# Nanobody designs against a bacterial DUF218 domain-containing protein

The target is a bacterial DUF218 domain-containing protein, possibly a single domain of it.

Target sequence: MVVAVILGKRLNDDGSFSEILQRRMSLALQLYKQEKPDYIIVSGGIANPKAGVAEGQKMYDFLVENGVPEKKLIKETESMTTKENAKYTIPMAISLQTNRLILCTSKEHMNRFYLNPYKLFLKAKKKFGGNFELVKYSD

Starting nanobody, numbered sequentially rather than by an antibody scheme: QLQLVESGGGLVQAGGSLRLSCTASGSTYSMGWFRQGPGKEREFVAYIYVSSGATYYADSVKGRFTISRDNAKNTLYLQMNSLKSEDTAVYYCAAFTIVRGRGRLVWGKGTRVTVSS

Co-folded model of the target and the binder:
Amino acid sequence: MVVAVILGKRLNDDGSFSEILQRRMSLALQLYKQEKPDYIIVSGGIANPKAGVAEGQKMYDFLVENGVPEKKLIKETESMTTKENAKYTIPMAISLQTNRLILCTSKEHMNRFYLNPYKLFLKAKKKFGGNFELVKYSD
Amino acid sequence: QLQLVESGGGLVQAGGSLRLSCTASGSTYSMGWFRQGPGKEREFVAYIYVSSGATYYADSVKGRFTISRDNAKNTLYLQMNSLKSEDTAVYYCAAFTIVRGRGRLVWGKGTRVTVSS
């Protein structure tokens, strides 16, 4: 199984995408076409209470509206942080028999010095005993 | 909502055997066992994919543990042989489900296994 995880970002108060999250969603559509994953997990909870909707739900809706089949999409809607994105999606990847996990986020987030998403996902992979390949995907 | 009920934990001597059971209240994509030892993080033990019957094991349990499923009873088993003190942990049943596109790993309450030397 090839599985992609798309990392969310805090929604605007009205539930719309920030500019950065819009870039991540464009990147997710590119990933769908180029890498042809078996599943795409969209990951993010209700980090903005004023928005009142999970990032993963809005991301899921966007991908469906842009032609990604619902059967390929999985929402993860409880995470509030990049560390929780890893904590909740790595066990899902193991459960899906993943051989290759594609971690997708914007360039700035992927290269962040503190709370680096790739390092956090590697740490979670080790903790849960994952044996899949972890691959970066950014703009 | 999916519920998981585990049983079969207990105290056993090193070299002994135990069989854990987990009954699921509904349909699942895959089921498996995780464990959390004293002072450790929860870790993967074994998994079974429901439709294909494919099984996967952590390296530390390969050849000693066998995962299986009874489809008619909707019950997952873990046969644990040649038990070691390092196998002492709370064992959690886990099931992956998708409801209205929302993926979740659902956990049981756990069953304690203690391996004495």

All structures and binding outcomes here are computed predictions, not measurements.

## Design 1

Relative to the starting nanobody, Tyr56Trp, Phe96Ile and Gly103Phe make the predicted interaction far weaker. Beforehand, binder Tyr56 rests on target Gln97, Phe96 covers target Ile74, Met92, Ser95 and Leu96, and Gly103 forms a backbone hydrogen bond with target Lys75. The variant cannot be placed reliably. A ring at 103 might disturb the backbone pairing, but no single replacement can be blamed. The start remains the running best.

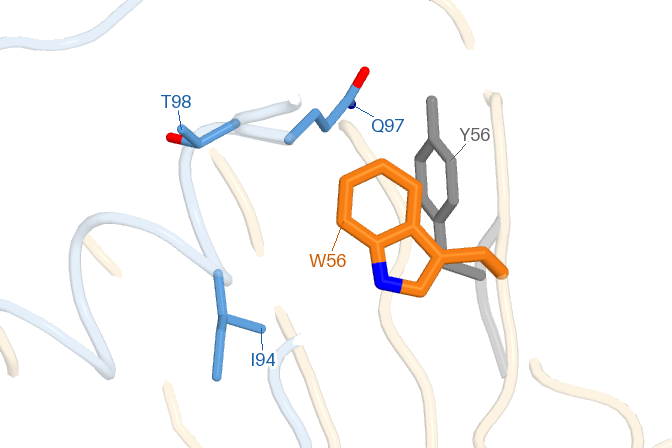
Tyr56Trp overlaid on the earlier pose near target Ile94, Gln97 and Thr98, with the old side chain gray, the new one orange and target residues blue. Here and below, any dashes link polar atoms that lie close in one sampled model; the description keeps to bonds found in a majority of the models.

## Design 2

Following Ser30Ala and Arg102Gln, predicted binding is essentially unaltered. Binder position 30 trades a hydrogen bond to the backbone of target Ser95 for simple packing. Gln102 keeps the hydrogen bond to target Thr77 but, being neutral, loses the salt bridge to Glu78, which therefore seems dispensable. Neither replacement is kept.

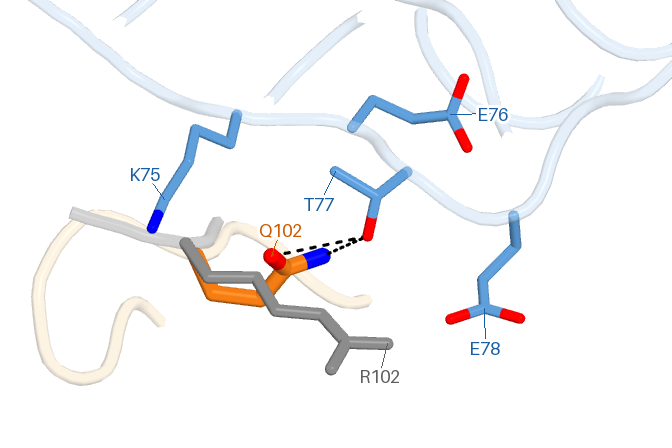
Arg102Gln beside target Lys75, Glu76, Thr77 and Glu78.

## Design 3

Engineered into the running best, Tyr49Leu and Gly101Asn tighten modelled binding. Binder Leu49 touches target Ser95 as well as Gln97, the tyrosine's partner. Asn101 retains the backbone pairing with target Lys75, packs against Tyr60, and adds hydrogen bonds to Tyr60 and the backbones of Glu70 and Leu73, as suits an amide that both donates and accepts. Either replacement could account for the gain, and both enter the running best.

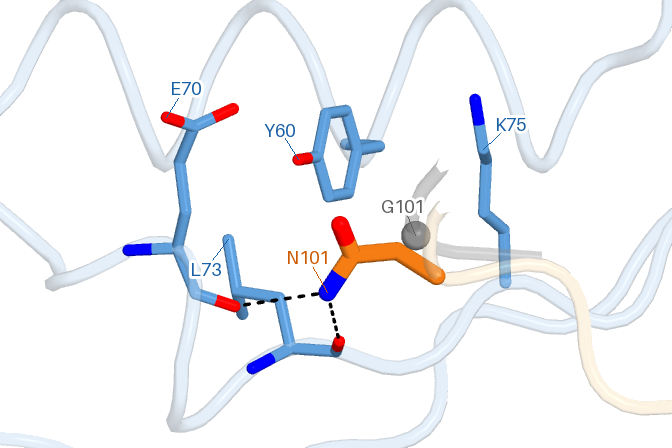
Gly101Asn among target Tyr60, Glu70, Leu73 and Lys75.

## Design 4

Relative to the running best, Phe96Val and Asn101Asp make the computed interaction much weaker. No dependable pose emerges, so any explanation is inference. Valine may be too short to replace the ring against target Met92 and Ser95, while aspartate cannot donate hydrogen bonds to backbone carbonyls as asparagine can. Both are dropped.

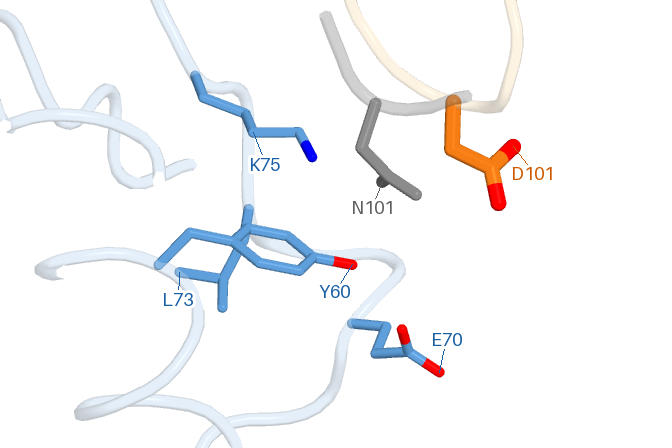
Asn101Asp overlaid on the earlier pose, with target Tyr60, Glu70, Leu73 and Lys75.

## Design 5

Following Arg102Thr, expected binding stays about the same. The binder's arginine hydrogen-bonds to target Thr77, whereas the shorter threonine only grazes Lys75 and Thr77. This isolated change suggests that a long, positive side chain contributes little here. The running best stands.

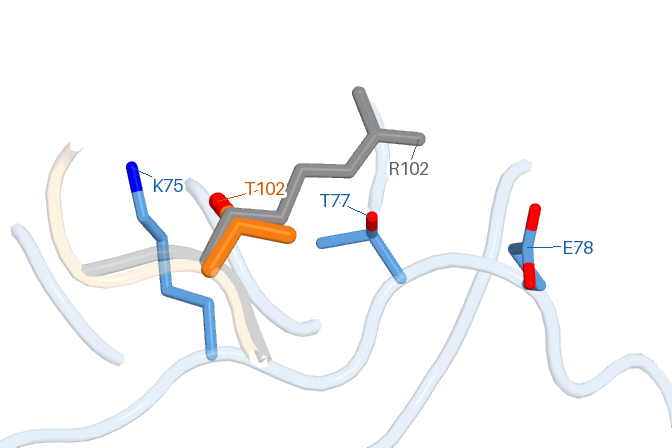
Arg102Thr near target Lys75, Thr77 and Glu78.

## Design 6

Introduced into the running best, Phe96Ala and Asn101Glu greatly loosen predicted binding. The model finds no trustworthy placement. Alanine removes the ring that lay on target Met92 and Ser95, and glutamate puts a longer, charged group where the amide bonded to target Tyr60 and nearby backbone. Either could be costly, and neither is kept.

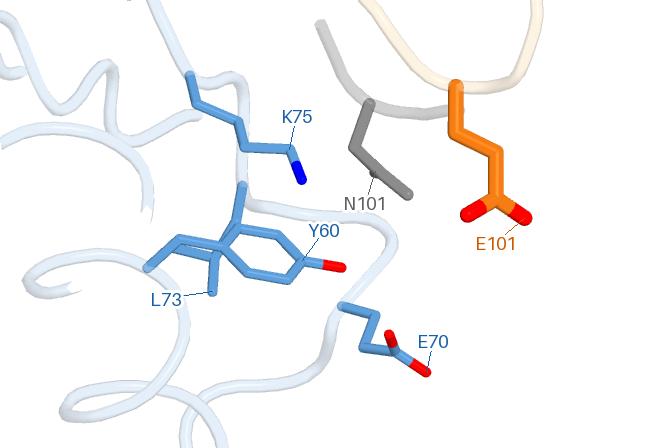
Asn101Glu superposed on the earlier pose, with target Tyr60, Glu70, Leu73 and Lys75.

## Design 7

Relative to the running best, Leu49Arg and Leu105Ile make the modelled interaction neither stronger nor weaker. Binder Arg49 gives up leucine's packing on target Ser95 and Gln97 and merely brushes Tyr39 and Gln97. Ile105 stays on target Pro91 and also reaches Met92. A loss and a gain may cancel, or both may be minor. The running best is unchanged.

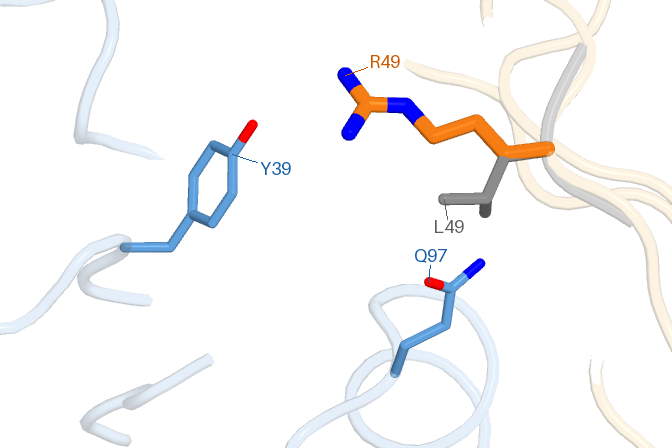
Leu49Arg near target Tyr39 and Gln97, with the old binder laid onto the new pose.

## Design 8

Following Ser30Gly, Tyr47Thr and Arg102Thr, predicted binding is enhanced. Binder Thr47 preserves the tyrosine's packing on target Ile94 and adds a hydrogen bond to Gln97. Gly30 lets go of target Ser95, and Thr102 loses the bond to target Thr77. Elsewhere, binder Phe44 regains its backbone pairing with target Phe128.

Smaller side chains may let this face settle better against the target helix, although the effects at 30 and 47 are not separated. All three replacements are carried forward.

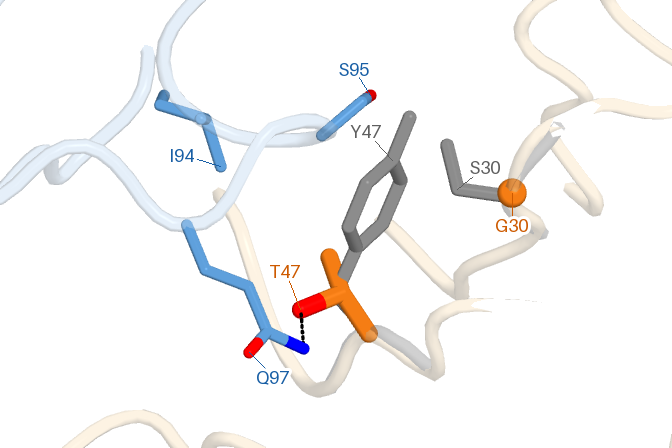
Tyr47Thr and Ser30Gly near target Ile94, Ser95 and Gln97, with the old binder laid onto the new pose.

## Design 9

Built into the running best, Thr47Tyr, Phe96Leu and Asn101Gly sharply loosen computed binding. Binder Tyr47 packs on and hydrogen-bonds to target Ser95, leaving threonine's partners Ile94 and Gln97. Binder Leu96 holds target Ser95 and Leu96 but not Ile74 or Met92, and Gly101 retains only the backbone bond to target Lys75. With contacts lost at every edited site, this design cannot identify the cause. It is set aside.

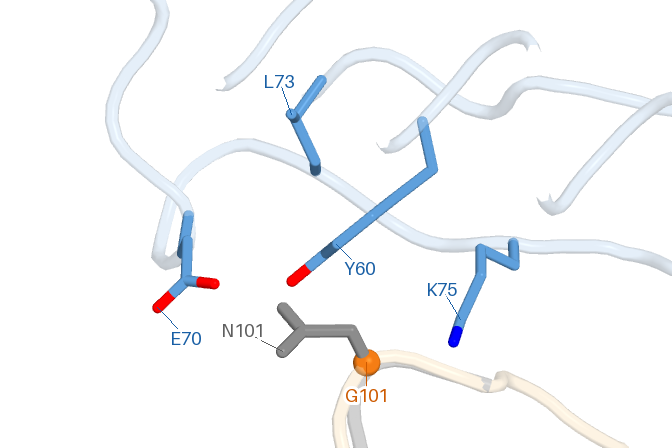
Asn101Gly with target Tyr60, Glu70, Leu73 and Lys75.

## Design 10

Relative to the running best, Phe96Tyr, Arg100Tyr and Arg104Lys make the predicted interaction far weaker. Binder Tyr96 loses target Ile74 and Leu96, perhaps because its hydroxyl fits poorly in this largely nonpolar patch. Tyr100 no longer makes the backbone hydrogen bond to target Lys75, and Lys104, though still positive, loses the salt bridge to target Glu78. None is kept.

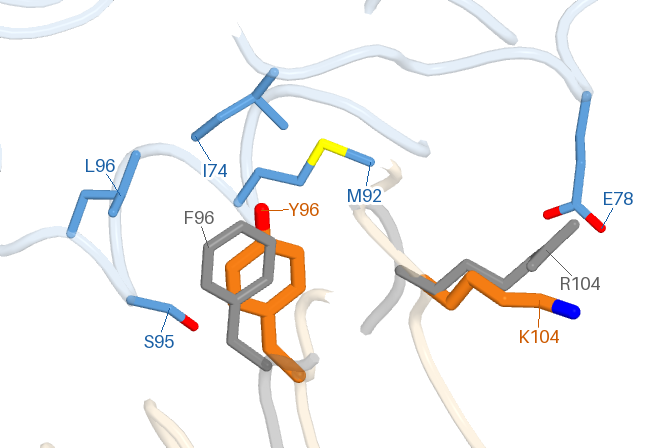
Phe96Tyr and Arg104Lys with target Ile74, Glu78, Met92, Ser95 and Leu96.

## Design 11

Following Leu49Tyr, Arg100Lys and Thr102Arg, modelled binding is greatly reduced. Contacts at binder positions 100 and 102 hardly change. Tyr49 keeps target Gln97 but loses target Leu96, while binder Thr47 and Tyr56 stop packing on target Ile94 and Gln97, respectively. The larger ring may unsettle its neighbours, though it is not tested alone. The running best stands.

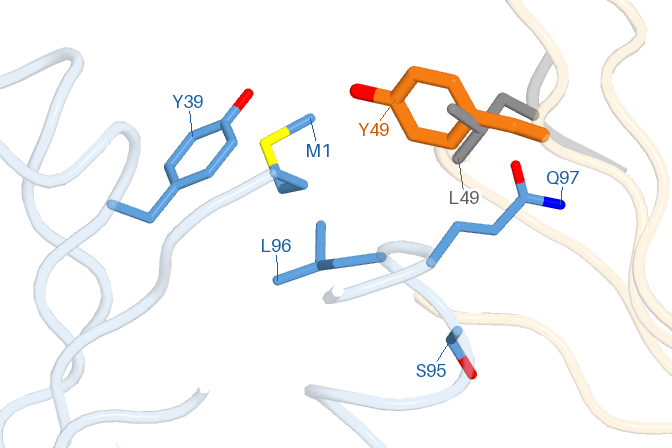
Leu49Tyr near target Met1, Tyr39, Ser95, Leu96 and Gln97.

## Design 12

Engineered alone into the running best, Phe96Leu tightens predicted binding. Binder Leu96 sits on target Met92 and Leu96, giving up the ring's contacts with Ile74 and Ser95. The contacts alone do not explain the gain, but a flexible aliphatic group may fit the helix more comfortably. The replacement is kept, and it suggests that the loss in design 9 involves the other changes made there.

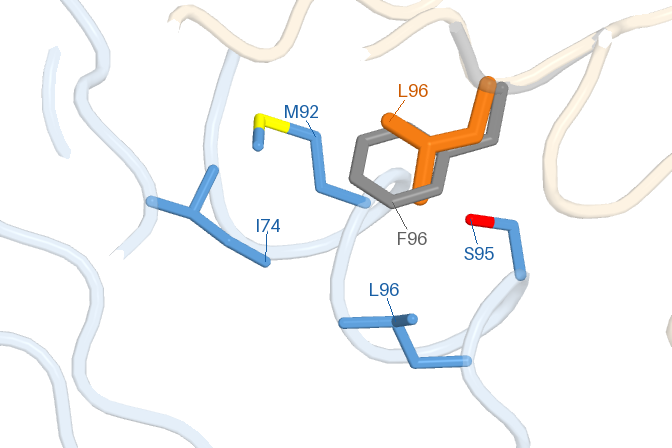
Phe96Leu against target Ile74, Met92, Ser95 and Leu96.

## Design 13

Relative to the running best, Thr47Phe makes the expected interaction weaker. The binder's threonine packs on target Ile94 and hydrogen-bonds to Gln97, whereas phenylalanine only leans on Ser95. Binder Leu49 also loses its packing, and Ala54 its backbone bond to target Gln97. A small polar residue appears to suit this spot better than a ring, and Thr47 stays.

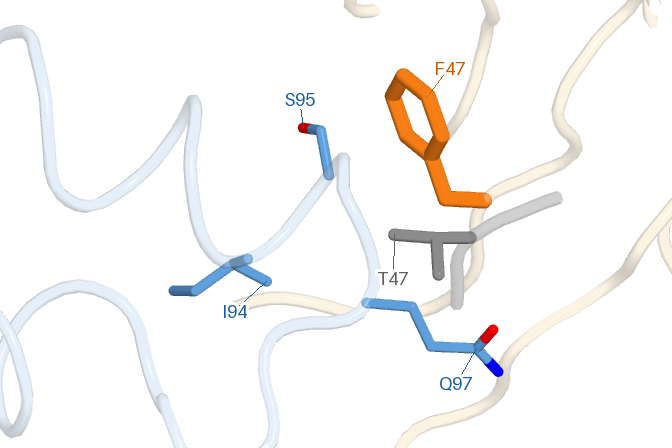
Thr47Phe beside target Ile94, Ser95 and Gln97.

## Design 14

Following Leu49Tyr, Leu96Phe and Asn101Gly, computed binding falls steeply. Binder Tyr49 exchanges packing on target Leu96 and Gln97 for a hydrogen bond to Tyr39. Phe96 recovers its broader contacts, which design 12 suggests are no advantage, and Gly101 keeps only the pairing with target Lys75. Their shares of the loss are unresolved, and all are discarded.

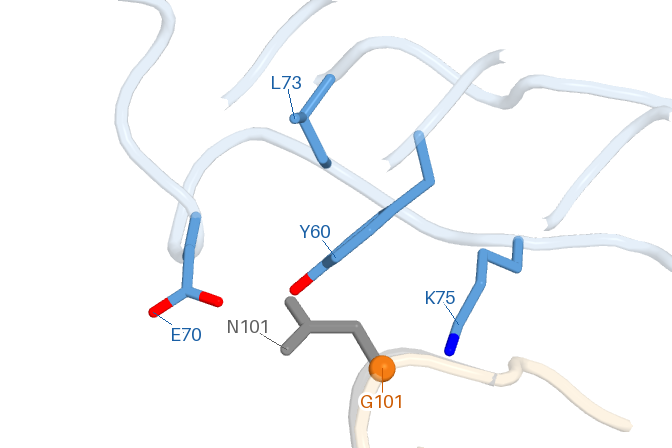
Asn101Gly near target Tyr60, Glu70, Leu73 and Lys75.

## Design 15

Placed in the running best, Leu49Tyr and Leu96Asn greatly loosen modelled binding. Binder Asn96 hydrogen-bonds to target Ser95 but leaves the nonpolar Met92 and Leu96. Tyr49 spreads over target Ile94, Ser95 and Gln97 and bonds to the Ile94 backbone, while binder Thr47 loses its hold there. The new polar contacts apparently do not repay those lost. Neither replacement is kept.

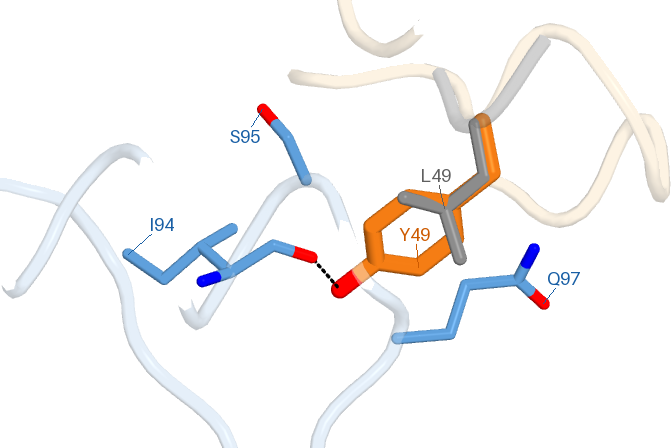
Leu49Tyr with target Ile94, Ser95 and Gln97, the old binder superposed on the new pose.

## Design 16

Relative to the running best, Leu96Gly makes the predicted interaction far weaker. Without a side chain, this binder position loses target Met92 and Leu96 and finds no lasting partner. Binder Tyr29 picks up target Ser95 and Leu96, evidently without compensating. This single change points to hydrophobic packing at 96 as a mainstay, and the leucine remains.

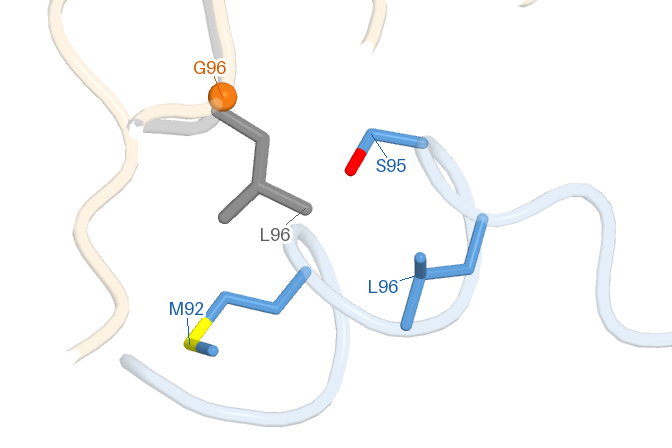
Leu96Gly facing target Met92, Ser95 and Leu96.

## Design 17

Following Asn101Gly, predicted binding is about the same. The binder loses its hydrogen bonds to target Tyr60, Glu70 and Leu73, but the backbone pairing with Lys75 persists, and binder Thr102 now rests on that lysine. The amide's bonds may do little more than replace bonds to water. This hints that Tyr49Leu matters more in design 3, although the background differs. Asn101 is retained.

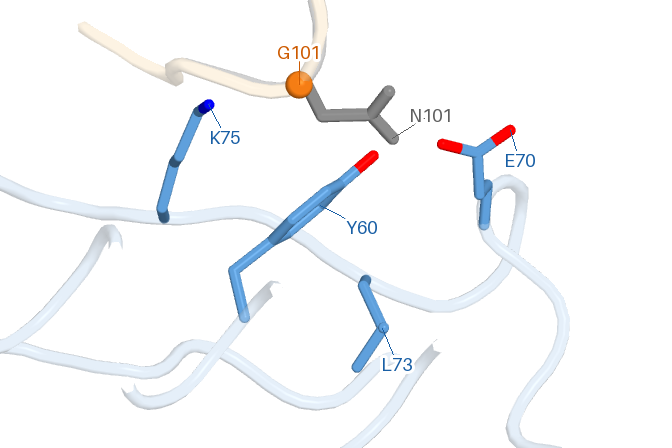
Asn101Gly beside target Tyr60, Glu70, Leu73 and Lys75.

## The best design and what the target favors

Design 12 is the overall best, with far stronger predicted binding than the start. It carries Ser30Gly, Tyr47Thr, Tyr49Leu, Phe96Leu, Gly101Asn and Arg102Thr.

Final sequence: QLQLVESGGGLVQAGGSLRLSCTASGSTYGMGWFRQGPGKEREFVATILVSSGATYYADSVKGRFTISRDNAKNTLYLQMNSLKSEDTAVYYCAALTIVRNTGRLVWGKGTRVTVSS

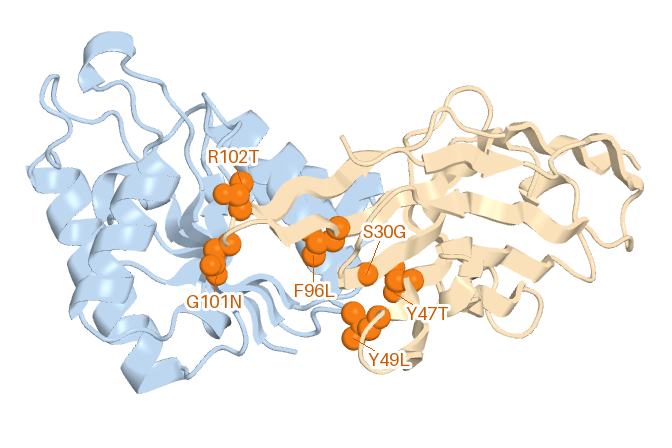
The final complex, with the target pale blue, the binder pale orange and side chains that differ from the start as orange spheres.

The predictions favor compact side chains against the target's helical surface from Pro91 to Leu96 and the adjoining Gln97. Binder position 96 wants a medium-sized hydrophobic group, with leucine better than phenylalanine and far better than glycine. Position 47 favors threonine, which combines packing with hydrogen bonding. Leucine suits 49, though that evidence comes from combined replacements and arginine is tolerated in one of them.

Around this core, the modelled binder pairs the backbones of 101 and 103 with the target strand at Lys75, sets Phe34, Phe44 and Trp107 at target Phe128, and bridges Arg104 to target Glu78. Side chains matter less at 101, where asparagine and glycine both serve, and at 102, which accepts arginine, glutamine or threonine.

The predictions disfavor removing the side chain at 96 or putting an aromatic ring at 47. Restoring Tyr49, placing an acid at 101 or a ring at 103, and using isoleucine, valine, alanine, tyrosine or asparagine at 96 all accompany large predicted losses, but only alongside other replacements, so these cautions are less certain.